The target was a DUF1492 domain-containing protein from the Terrabacteria group.

Target sequence: MNAKEYLNQARHLNNRIKSFQNELDYINTIALGPSGPSYGPDKIKQQPNLEAPFVRYIDKIMELENIIQDEISKLIKLKQDIAQTIAEVGDAKLEIILRERYINCRNWEDIAIDLAYSQVYIYKLHQKAIKLIKVPEEYLMKY

Starting nanobody, numbered sequentially along the chain: DVQLVESGGGLVQPGGSLRLSCAASESTSGIYDDAWYRQGPGEQRELVAVITDDGGAFYADSVKGRFTISRDNAKNMVYLLMSNLRPEDTAVYYCNRDDAEPWGQGTQVTVSS

Predicted starting complex, target first:
């Protein structure tokens, strides 16, 4: 695993968690919103052999919450490991750029704006910083 | 190692357009930043454009608004569309991944009236 692959693990896991959170938000919207399981316009067409949709939503909500909790626990441990590796770079400017990108999962445009650097300059600093990363041994031979 | 091969250079009039191509031997998405650099006569190599691993793109101020970098992951290709070309854009153009060596031979772009 090269340095960029190692560092991107947290960004990938963060995006995966956001995807599960978006799915949960959608289900909460349809389960608890105006058209959710309630006395809606369709109660006139009651069909006695239909399953209770609210119960099905609750099971899915609980499942997603458990998945999200487990993935967040993995992300916290991964970010702690990556943060230690970033700290070994030994240059405060380079460390800040790496933390903003790979710990805080920010896009390059926002990093450049907040630090008041051009994106070209950020790219040059980023490439310099990547060359200083010492990937932990357990990730070099993984898989 | 990934091999990158530049092509598409040539002689063009000021105000003209060219599209440069960069063929990669492996996929260029997901884990790499791809970039175009240029080196004019007697000058240092300078960064022109970047397409990041997440698909974002940005440019040197000297080419912003005139050049467009893009990537086709299915074809393992990186492109630089250059428009409204100026004599100062005359250079050898190189594509590069993650600022890594070795560099390719490049492709010559000459803008001359």
């Amino acid at each position: 695993m090269n340095a960029k692959e190692y560092l991107n693990q947290a960004r990938h896991l963060n995006n995966r968690i956001k995807s599960f959170q978006n799915e949960l938000d959608y289900i909460n919207t349809i389960a608890l919103g105006p058209s959710g399981p309630s006395y809606g316009p369709d109660k006139i067409k009651q069909q006695p052999n239909l399953e209770a949709p609210f119960v099905r939503y609750i099971d899915k909500i609980m499942e997603l919450e458990n998945i999200i909790q487990d993935e967040i626990s993995k992300l916290i441990k991964l970010k702690q490991d990556i943060a230690q590796t970033i700290a070994e770079v030994g240059d405060a400017k380079l460390e800040i750029i790496l933390r903003e990108r790979y710990i805080n999962c920010r896009n390059w445009e926002d990093i450049a704006i907040d630090l008041a650097y051009s994106q070209v300059y950020i790219y040059k600093l980023h490439q310099k910083a990547i060359k200083l990363i010492k990937v932990p041994e357990e990730y070099l031979m993984k898989y | 190692d990934v091999q990158l091969v530049e092509s598409g250079g040539g002689l063009v009039q000021p105000g003209g357009s060219l599209r440069l191509s960069c063929a990669a031997s492996e996929s260029t998405s997901g884990i790499y930043d791809d970039a175009w650099y240029r080196q004019g006569p007697g000058e240092q190599r300078e960064l022109v454009a970047v397409i990041t691993d997440d698909g974002g793109a940005f440019y040197a101020d000297s080419v912003k608004g005139r050049f467009t970098i893009s990537r086709d992951n299915a074809k393992n290709m990186v492109y630089l569309l250059m428009s409204n070309l100026r004599p100062e854009d005359t250079a050898v153009y190189y594509c590069n991944r993650d600022d890594a060596e070795p560099w390719g031979q490049g492709t010559q772009v000459t803008v001359s009236s």

All structures and binding outcomes described here were computed, not measured.

## Step 1: Asp33Tyr and Asp98Thr

Binder Asp33 (CDR1) and Asp98 (CDR3) both formed salt bridges with target Lys4, and Asp33 also met Tyr123 and hydrogen-bonded to Gln127. The Asp33Tyr/Asp98Thr form was predicted to grip the target far less tightly than the starting design. It could not be placed reliably, perhaps because Lys4 had lost both charge partners.

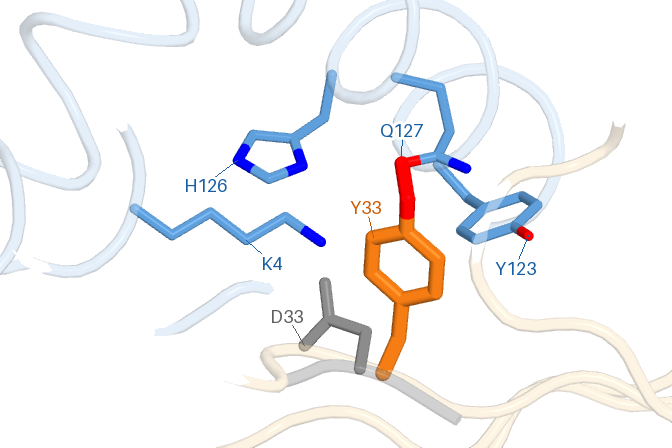
Asp33Tyr near Lys4, Tyr123, His126 and Gln127, with the old side chain gray, the new one orange and target residues blue. In every panel, a dashed line is a polar contact in that particular model; the text follows the consensus of the predictions, so the two can differ.

## Step 2: Ile31Arg and Asp99Tyr

Ile31 (CDR1) rested against target Glu5, while Asp99 (CDR3) touched Gln127 and paired with Lys131. With Ile31Arg and Asp99Tyr together, predicted binding was indistinguishable from that of the running best, still the starting design. Arg31 lay against target His12, and Tyr99 against Tyr123, His126 and Gln127, with hydrogen bonds to His126 and the Tyr123 backbone. These aromatic contacts may have offset the lost salt bridge.

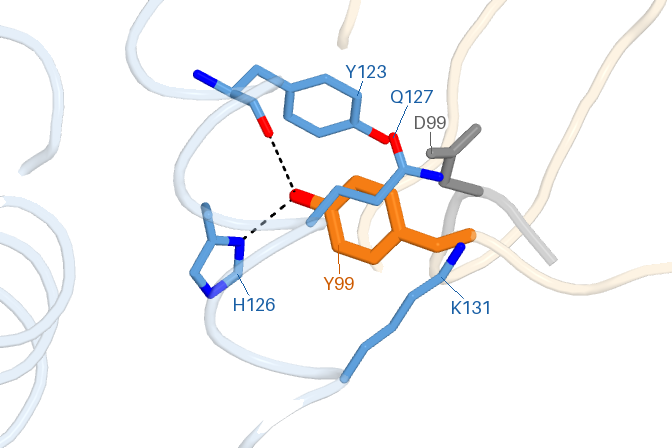
Asp99Tyr with target Tyr123, His126, Gln127 and Lys131.

## Step 3: Asp33Ser and Phe58Tyr

Asp33Ser removed a partner of target Lys4, and Phe58Tyr added a hydroxyl to a CDR2 ring that lay against target Gln119, Val120 and Tyr123. The variant was expected to bind about as well as the running best. Ser33 retained only the Tyr123 contact, while Tyr58 touched Gln119 and hydrogen-bonded to target Glu109. Binder Asp53 now paired with Lys4, possibly compensating for Asp33.

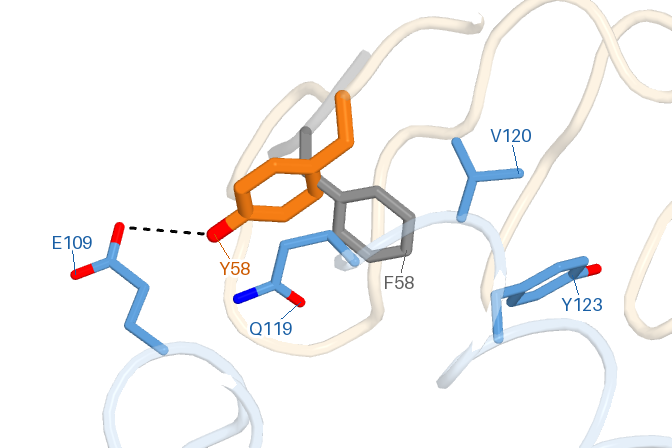
Phe58Tyr with target Glu109, Gln119, Val120 and Tyr123.

## Step 4: Ile31Asn, Asp54Gln and Phe58His

These mutations replaced Ile31 beside target Glu5, Phe58 beside Val120 and Tyr123, and Asp54 (CDR2), which formed salt bridges with target Arg11 and Arg101. Their predicted effect on binding was strongly unfavorable. Asn31 only grazed the target, Gln54 offered just a hydrogen bond to Arg11, and His58 lay against Glu109 and Gln119. Lost charge pairing at position 54 was a plausible contributor.

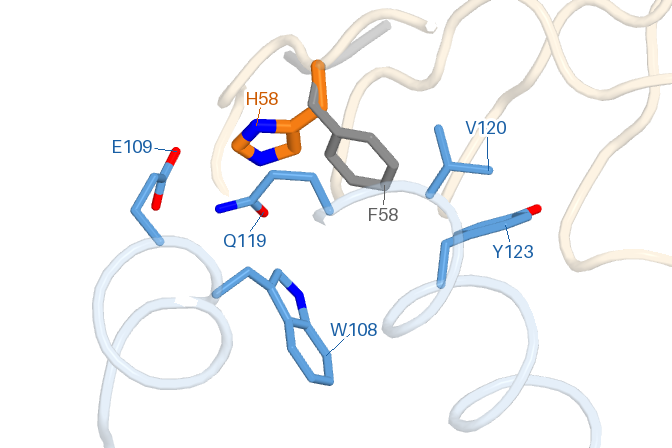
Phe58His with target Trp108, Glu109, Gln119, Val120 and Tyr123.

## Step 5: Asp54Glu and Phe58Glu

Asp54Glu lengthened the acid facing target Arg11 and Arg101, and Phe58Glu put a charge in place of the ring against Val120 and Tyr123. This form was expected to grip the target far less tightly, and no dependable complex emerged. A carboxylate may have been poorly suited to that largely nonpolar patch, although either mutation could have been responsible.

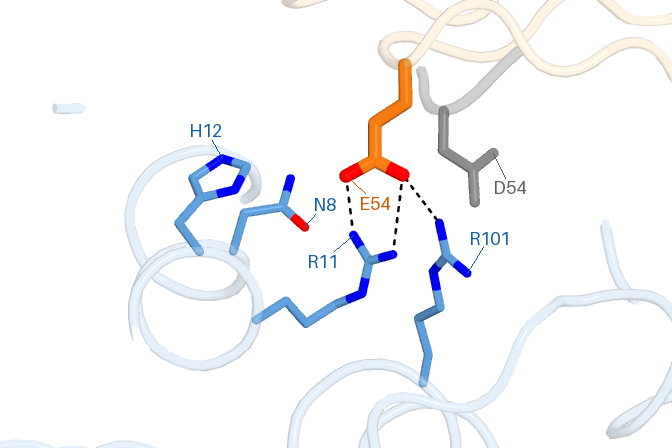
Asp54Glu with target Asn8, Arg11, His12 and Arg101.

## Step 6: Ile31Asp, Asp33Ile and Phe58Tyr

Here the binder exchanged the residues contacting target Glu5 (Ile31), Lys4 and Gln127 (Asp33), and Gln119, Val120 and Tyr123 (Phe58). The computed binding was probably no different from that of the running best. Asp31 hydrogen-bonded to target His12 and, through its backbone, to Lys4. Ile33 lay against Tyr123, and Tyr58 bonded to Gln119. Binder Asp53 again took up Lys4, suggesting that the charge at position 33 was replaceable.

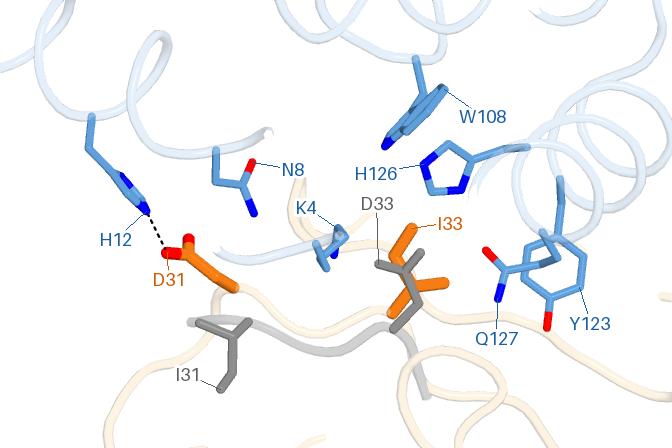
Asp33Ile and Ile31Asp with target Lys4, Asn8, His12, Trp108, Tyr123, His126 and Gln127.

## Step 7: Asp54Tyr and Asp99Thr

Both mutations removed acids, Asp54 having paired with target Arg11 and Arg101, and Asp99 with Lys131. The variant was predicted to bind less avidly than the running best. The binder shifted on the target, bringing Tyr54 to Asn107, Trp108 and Glu109, and Thr99 to Tyr123 and Gln127. Binder Asp33 and Asp53 picked up Arg101 and Arg11, respectively, but apparently did not make up the loss.

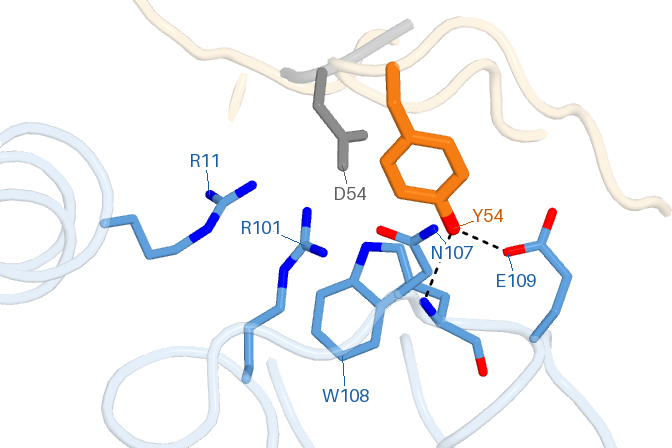
Asp54Tyr with target Arg11, Arg101, Asn107, Trp108 and Glu109.

## Step 8: Ile31Asp and Tyr59Val

Ile31 lay against target Glu5, whereas Tyr59 (CDR2) only brushed Val120. The predicted effect of Ile31Asp with Tyr59Val was favorable, and this design became the running best. Asp31 contacted target Asn8 and hydrogen-bonded to His12, while binder Asp53 gained salt bridges to Lys4 and Arg11. Val59 remained peripheral. An extra acid plausibly suited this basic surface, but Ile31Asp had brought no net gain in step 6, so it could not be credited alone.

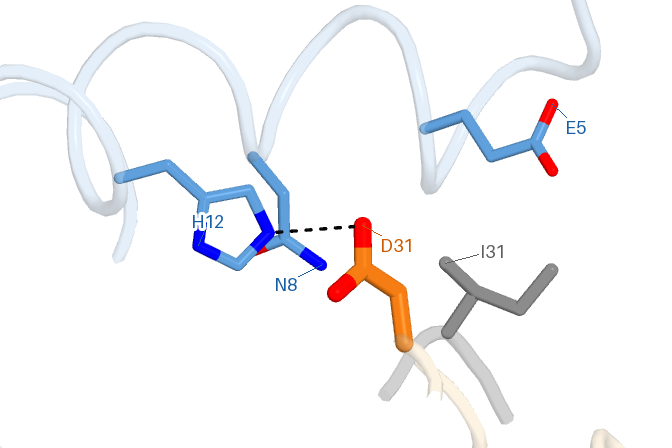
Ile31Asp with target Glu5, Asn8 and His12.

## Step 9: Asp31Ser and Asp98Phe

Asp31 now bonded to target His12, and Asp98 still paired with Lys4. The Asp31Ser/Asp98Phe form was predicted to grip the target less tightly than the running best. Ser31 made only glancing contact, while Phe98 spread across target Lys4, Tyr123, His126, Gln127 and Ile130. That broad packing seemingly could not replace the polar interactions of the two aspartates.

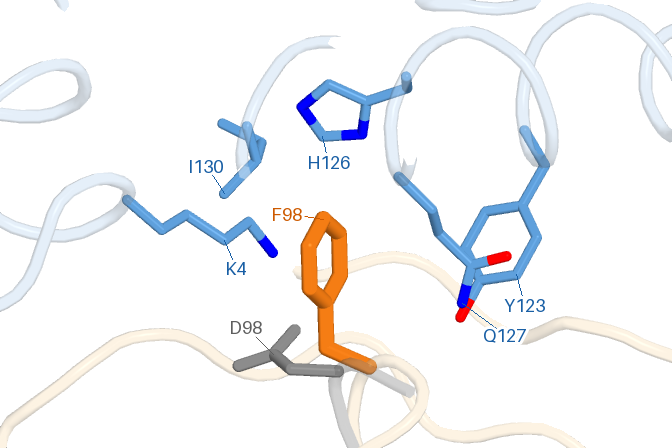
Asp98Phe with target Lys4, Tyr123, His126, Gln127 and Ile130.

## Step 10: Asp54Glu and Val59Tyr

Asp54Glu extended the partner of target Arg11 and Arg101, and Val59Tyr restored the original residue at the fringe of Val120. With this pair, the modelled binding was looser than that of the running best. Glu54 kept its salt bridges and Tyr59 remained marginal, but binder Asp53 lost target Lys4 and Asn8. The longer acid may have disturbed its neighbor, though the reversion at position 59 could also have mattered.

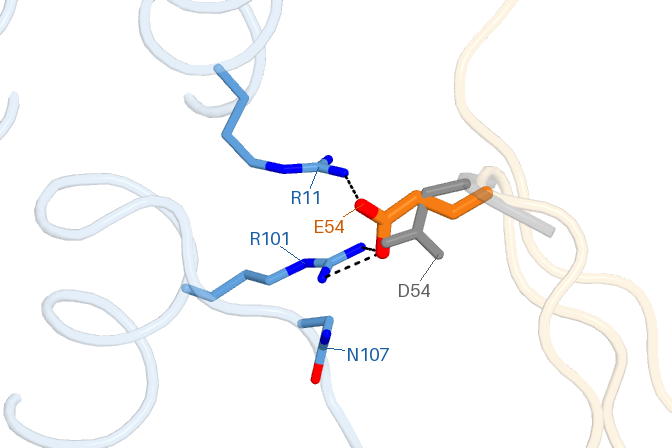
Asp54Glu with target Arg11, Arg101 and Asn107.

## Step 11: Asp33Thr, Asp54Glu and Phe58Gln

These mutations altered the partners of target Lys4 (Asp33), Arg11 and Arg101 (Asp54), and Gln119, Val120 and Tyr123 (Phe58). Less avid binding was predicted. Thr33 touched only Tyr123, and Gln58 bonded to the backbone of Gln119 and Val120. Glu54 kept Arg101 but turned toward target Asn107 and Trp108, while binder Asp53 lost Lys4, Asn8 and Arg11. This thinning of the charged network probably outweighed the new hydrogen bonds.

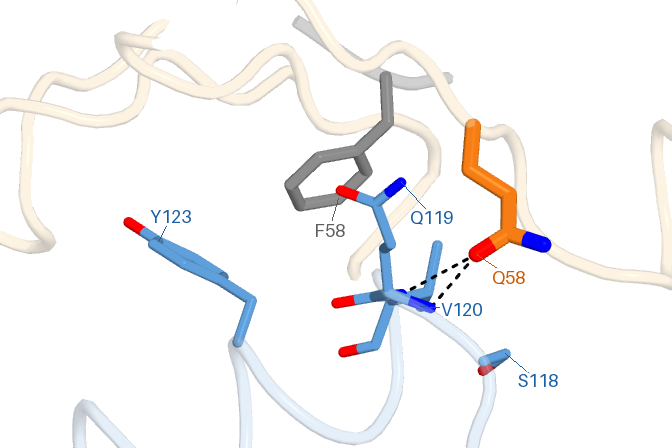
Phe58Gln with target Ser118, Gln119, Val120 and Tyr123.

## Step 12: Thr52Leu, Asp53Gln and Asp54Tyr

In CDR2, Thr52 lay against target Trp108, Asp53 engaged Lys4, Asn8, Arg11 and Arg101, and Asp54 shared the arginines. The computed effect of replacing all three was unfavorable. Leu52 reached Tyr123 as well as Trp108, but Gln53 found no stable partner. Tyr54 lay against Asn8 and His12, with a backbone bond to Arg101. Neutralizing the loop beside a basic cluster was the likeliest cause.

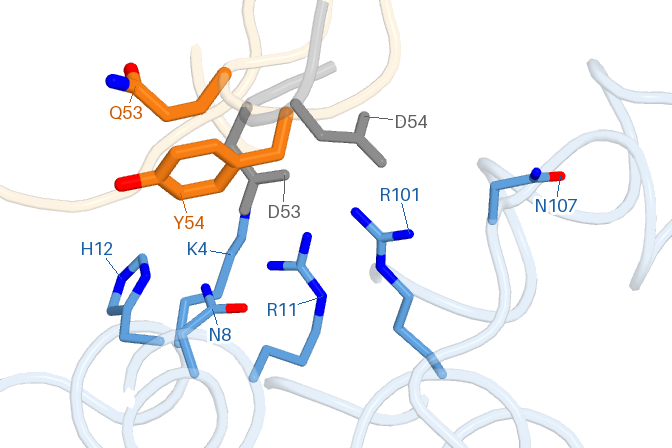
Asp54Tyr and Asp53Gln with target Lys4, Asn8, Arg11, His12, Arg101 and Asn107.

## Step 13: Gly30Asn, Asp31Ile and Val59Tyr

Gly30 (CDR1) had no lasting target contact, Asp31 met target Asn8 and His12, and Val59 skimmed Val120. This form, effectively the starting design plus Gly30Asn, was expected to grip less tightly than the running best. Asn30 and Ile31 merely brushed His12, binder Asp53 lost Lys4 and Asn8, and Asp54 lost Arg11. The result was consistent with undoing the gain of step 8.

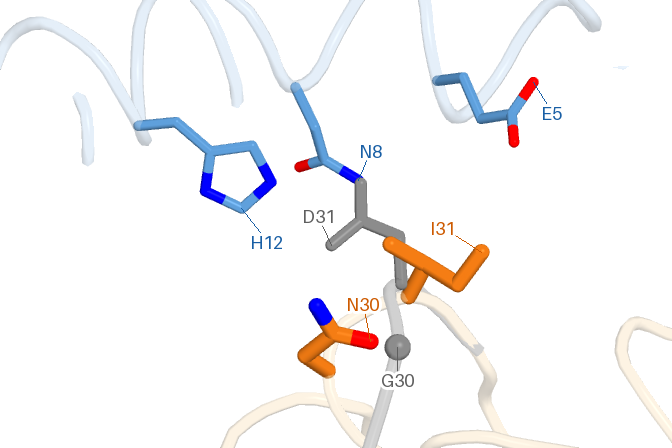
Asp31Ile and Gly30Asn with target Glu5, Asn8 and His12.

## Step 14: Asp53Tyr, Phe58Tyr and Asp99Ser

Asp53 bridged target Lys4, Arg11 and Arg101, Phe58 covered Val120 and Tyr123, and Asp99 paired with Lys131. With all three mutated, predicted binding was far looser than in the running best, and the binder's position was unresolved. Because Tyr58 and the loss of Asp99 had each been tolerated in other combinations, suspicion fell mainly on the bulky, uncharged Tyr53.

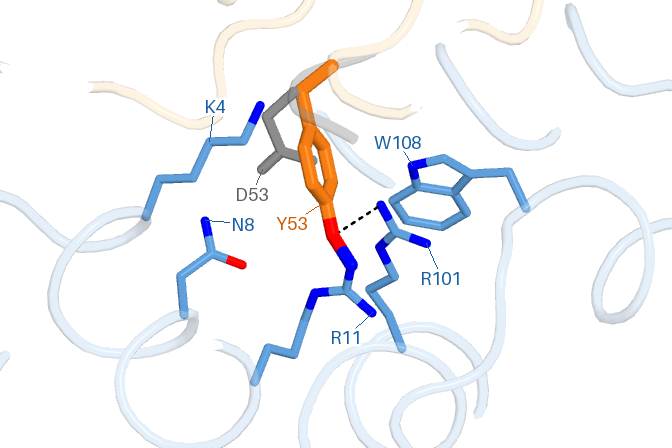
Asp53Tyr with target Lys4, Asn8, Arg11, Arg101 and Trp108.

## Step 15: Asp31Gly, Asp53Ser and Phe58Trp

These mutations removed the acids facing target His12 (Asp31) and the basic cluster (Asp53), and enlarged the ring against Gln119, Val120 and Tyr123. The variant was expected to bind far less avidly. Gly31 only grazed Lys4, Ser53 made no persistent contact, and Trp58 kept Gln119 and Tyr123 but not Val120. As a small residue at position 53 also accompanied a loss, the missing charge seemed more important than size.

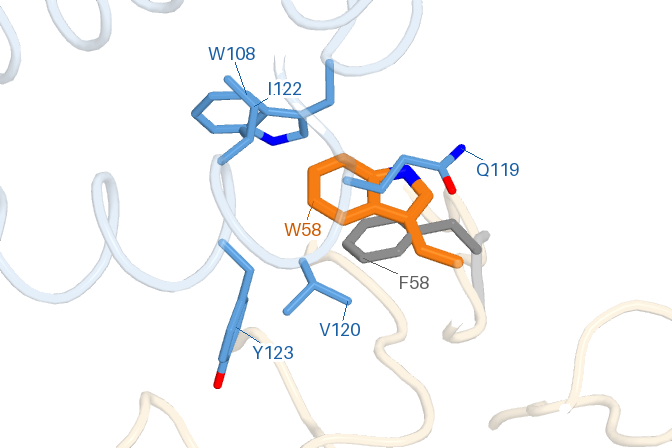
Phe58Trp with target Trp108, Gln119, Val120, Ile122 and Tyr123.

## Step 16: Ser29Phe and Phe58Tyr

Ser29 (CDR1) made no regular contact with the target, while Phe58 lay against Gln119, Val120 and Tyr123. The predicted effect of Ser29Phe with Phe58Tyr was neutral. Phe29 stayed disengaged and Tyr58 retained only Gln119. Binder Asp53 and Asp54 lost target Arg11, while Asp33, Ala35 and Leu47 gained contacts along the helix carrying Tyr123, which may have balanced the change.

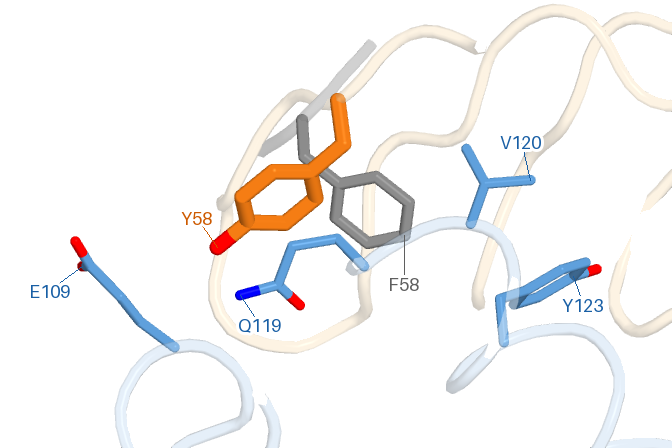
Phe58Tyr with target Glu109, Gln119, Val120 and Tyr123.

## Step 17: Thr52Met and Asp54Met

Methionine replaced both Thr52, which touched target Trp108, and Asp54, which paired with Arg11 and Arg101. This form was predicted to grip the target far less tightly. Both methionines kept their predecessors' neighbors, but Met54 could only lie against the arginines, without pairing with their charges. That probably cost more than a new salt bridge from binder Asp31 to Arg11 recovered.

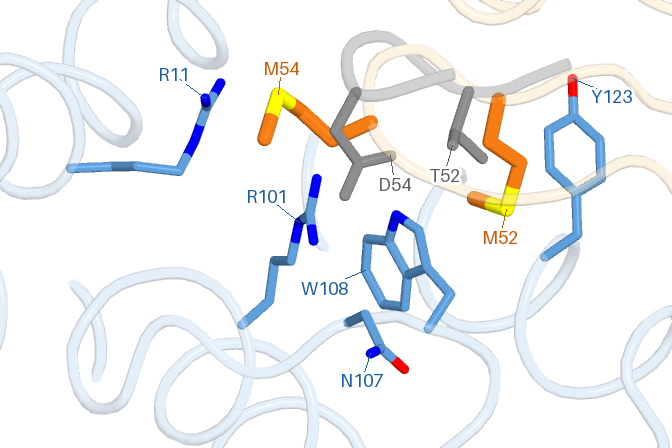
Asp54Met and Thr52Met with target Arg11, Arg101, Asn107, Trp108 and Tyr123.

## Step 18: Phe58Leu, Val59Ser and Asp99Trp

Phe58 lay against target Gln119, Val120 and Tyr123, Val59 skimmed Val120, and Asp99 met Gln127 and Lys131. The triple mutant was predicted to bind more tightly than the running best, and replaced it. Leu58 contacted Trp108, Glu109, Gln119 and Tyr123, and the Ser59 backbone hydrogen-bonded to Gln119. Trp99 covered Tyr123, His126 and Gln127, with a hydrogen bond to Tyr123. Better packing around Tyr123, with the central acids preserved, plausibly explained the gain, though no mutation was tested alone.

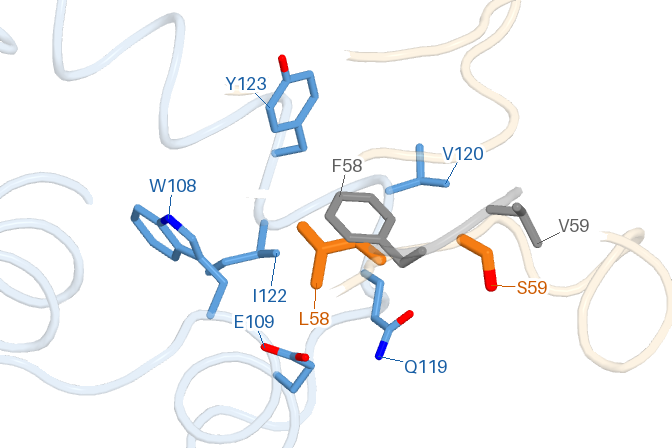
Phe58Leu and Val59Ser with target Trp108, Glu109, Gln119, Val120, Ile122 and Tyr123.

## The final design and the target's preferences

The best design overall carried Ile31Asp from step 8, together with Phe58Leu, Tyr59Ser (by way of valine) and Asp99Trp. It was predicted to bind more tightly than the starting nanobody, through a confidently modelled interface.

Final sequence: DVQLVESGGGLVQPGGSLRLSCAASESTSGDYDDAWYRQGPGEQRELVAVITDDGGALSADSVKGRFTISRDNAKNMVYLLMSNLRPEDTAVYYCNRDWAEPWGQGTQVTVSS

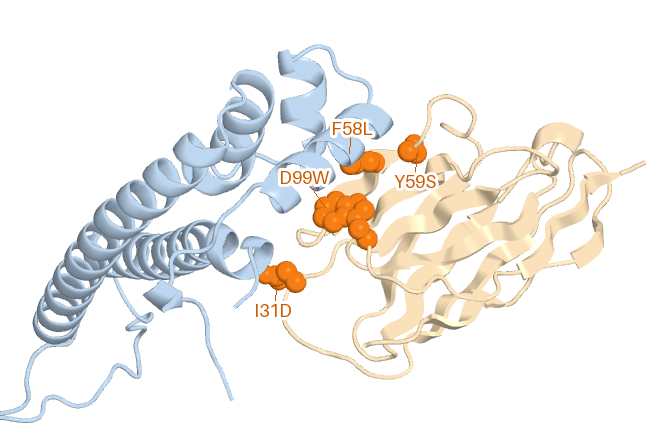
The final complex, with the target pale blue, the binder pale orange and side chains differing from the start as orange spheres.

The predictions favored short acidic side chains opposite target Lys4, Arg11 and Arg101. Binder Asp53 and Asp54 formed the core of this network, with Asp98 also holding Lys4. Every variant replacing one of them fared worse, even with glutamate at position 54, although other mutations were always present. Asp31, bonded to target His12, featured in both improvements, while Asp33 could give way to serine or isoleucine in some combinations.

Around target Trp108, Gln119, Val120 and Tyr123, the predictions favored largely nonpolar packing from binder Leu47, Val50, Thr52 and Leu58, with a backbone hydrogen bond from Ser59. Position 58 also accommodated phenylalanine or tyrosine, whereas histidine, glutamate, glutamine and tryptophan appeared only in poorer designs. Position 99 accepted a large aromatic residue against target Tyr123, His126 and Gln127, and its salt bridge to Lys131 appeared dispensable. Above all, the predictions argued against trading the acids at positions 53, 54 and 98 for neutral side chains, however much surface those might cover.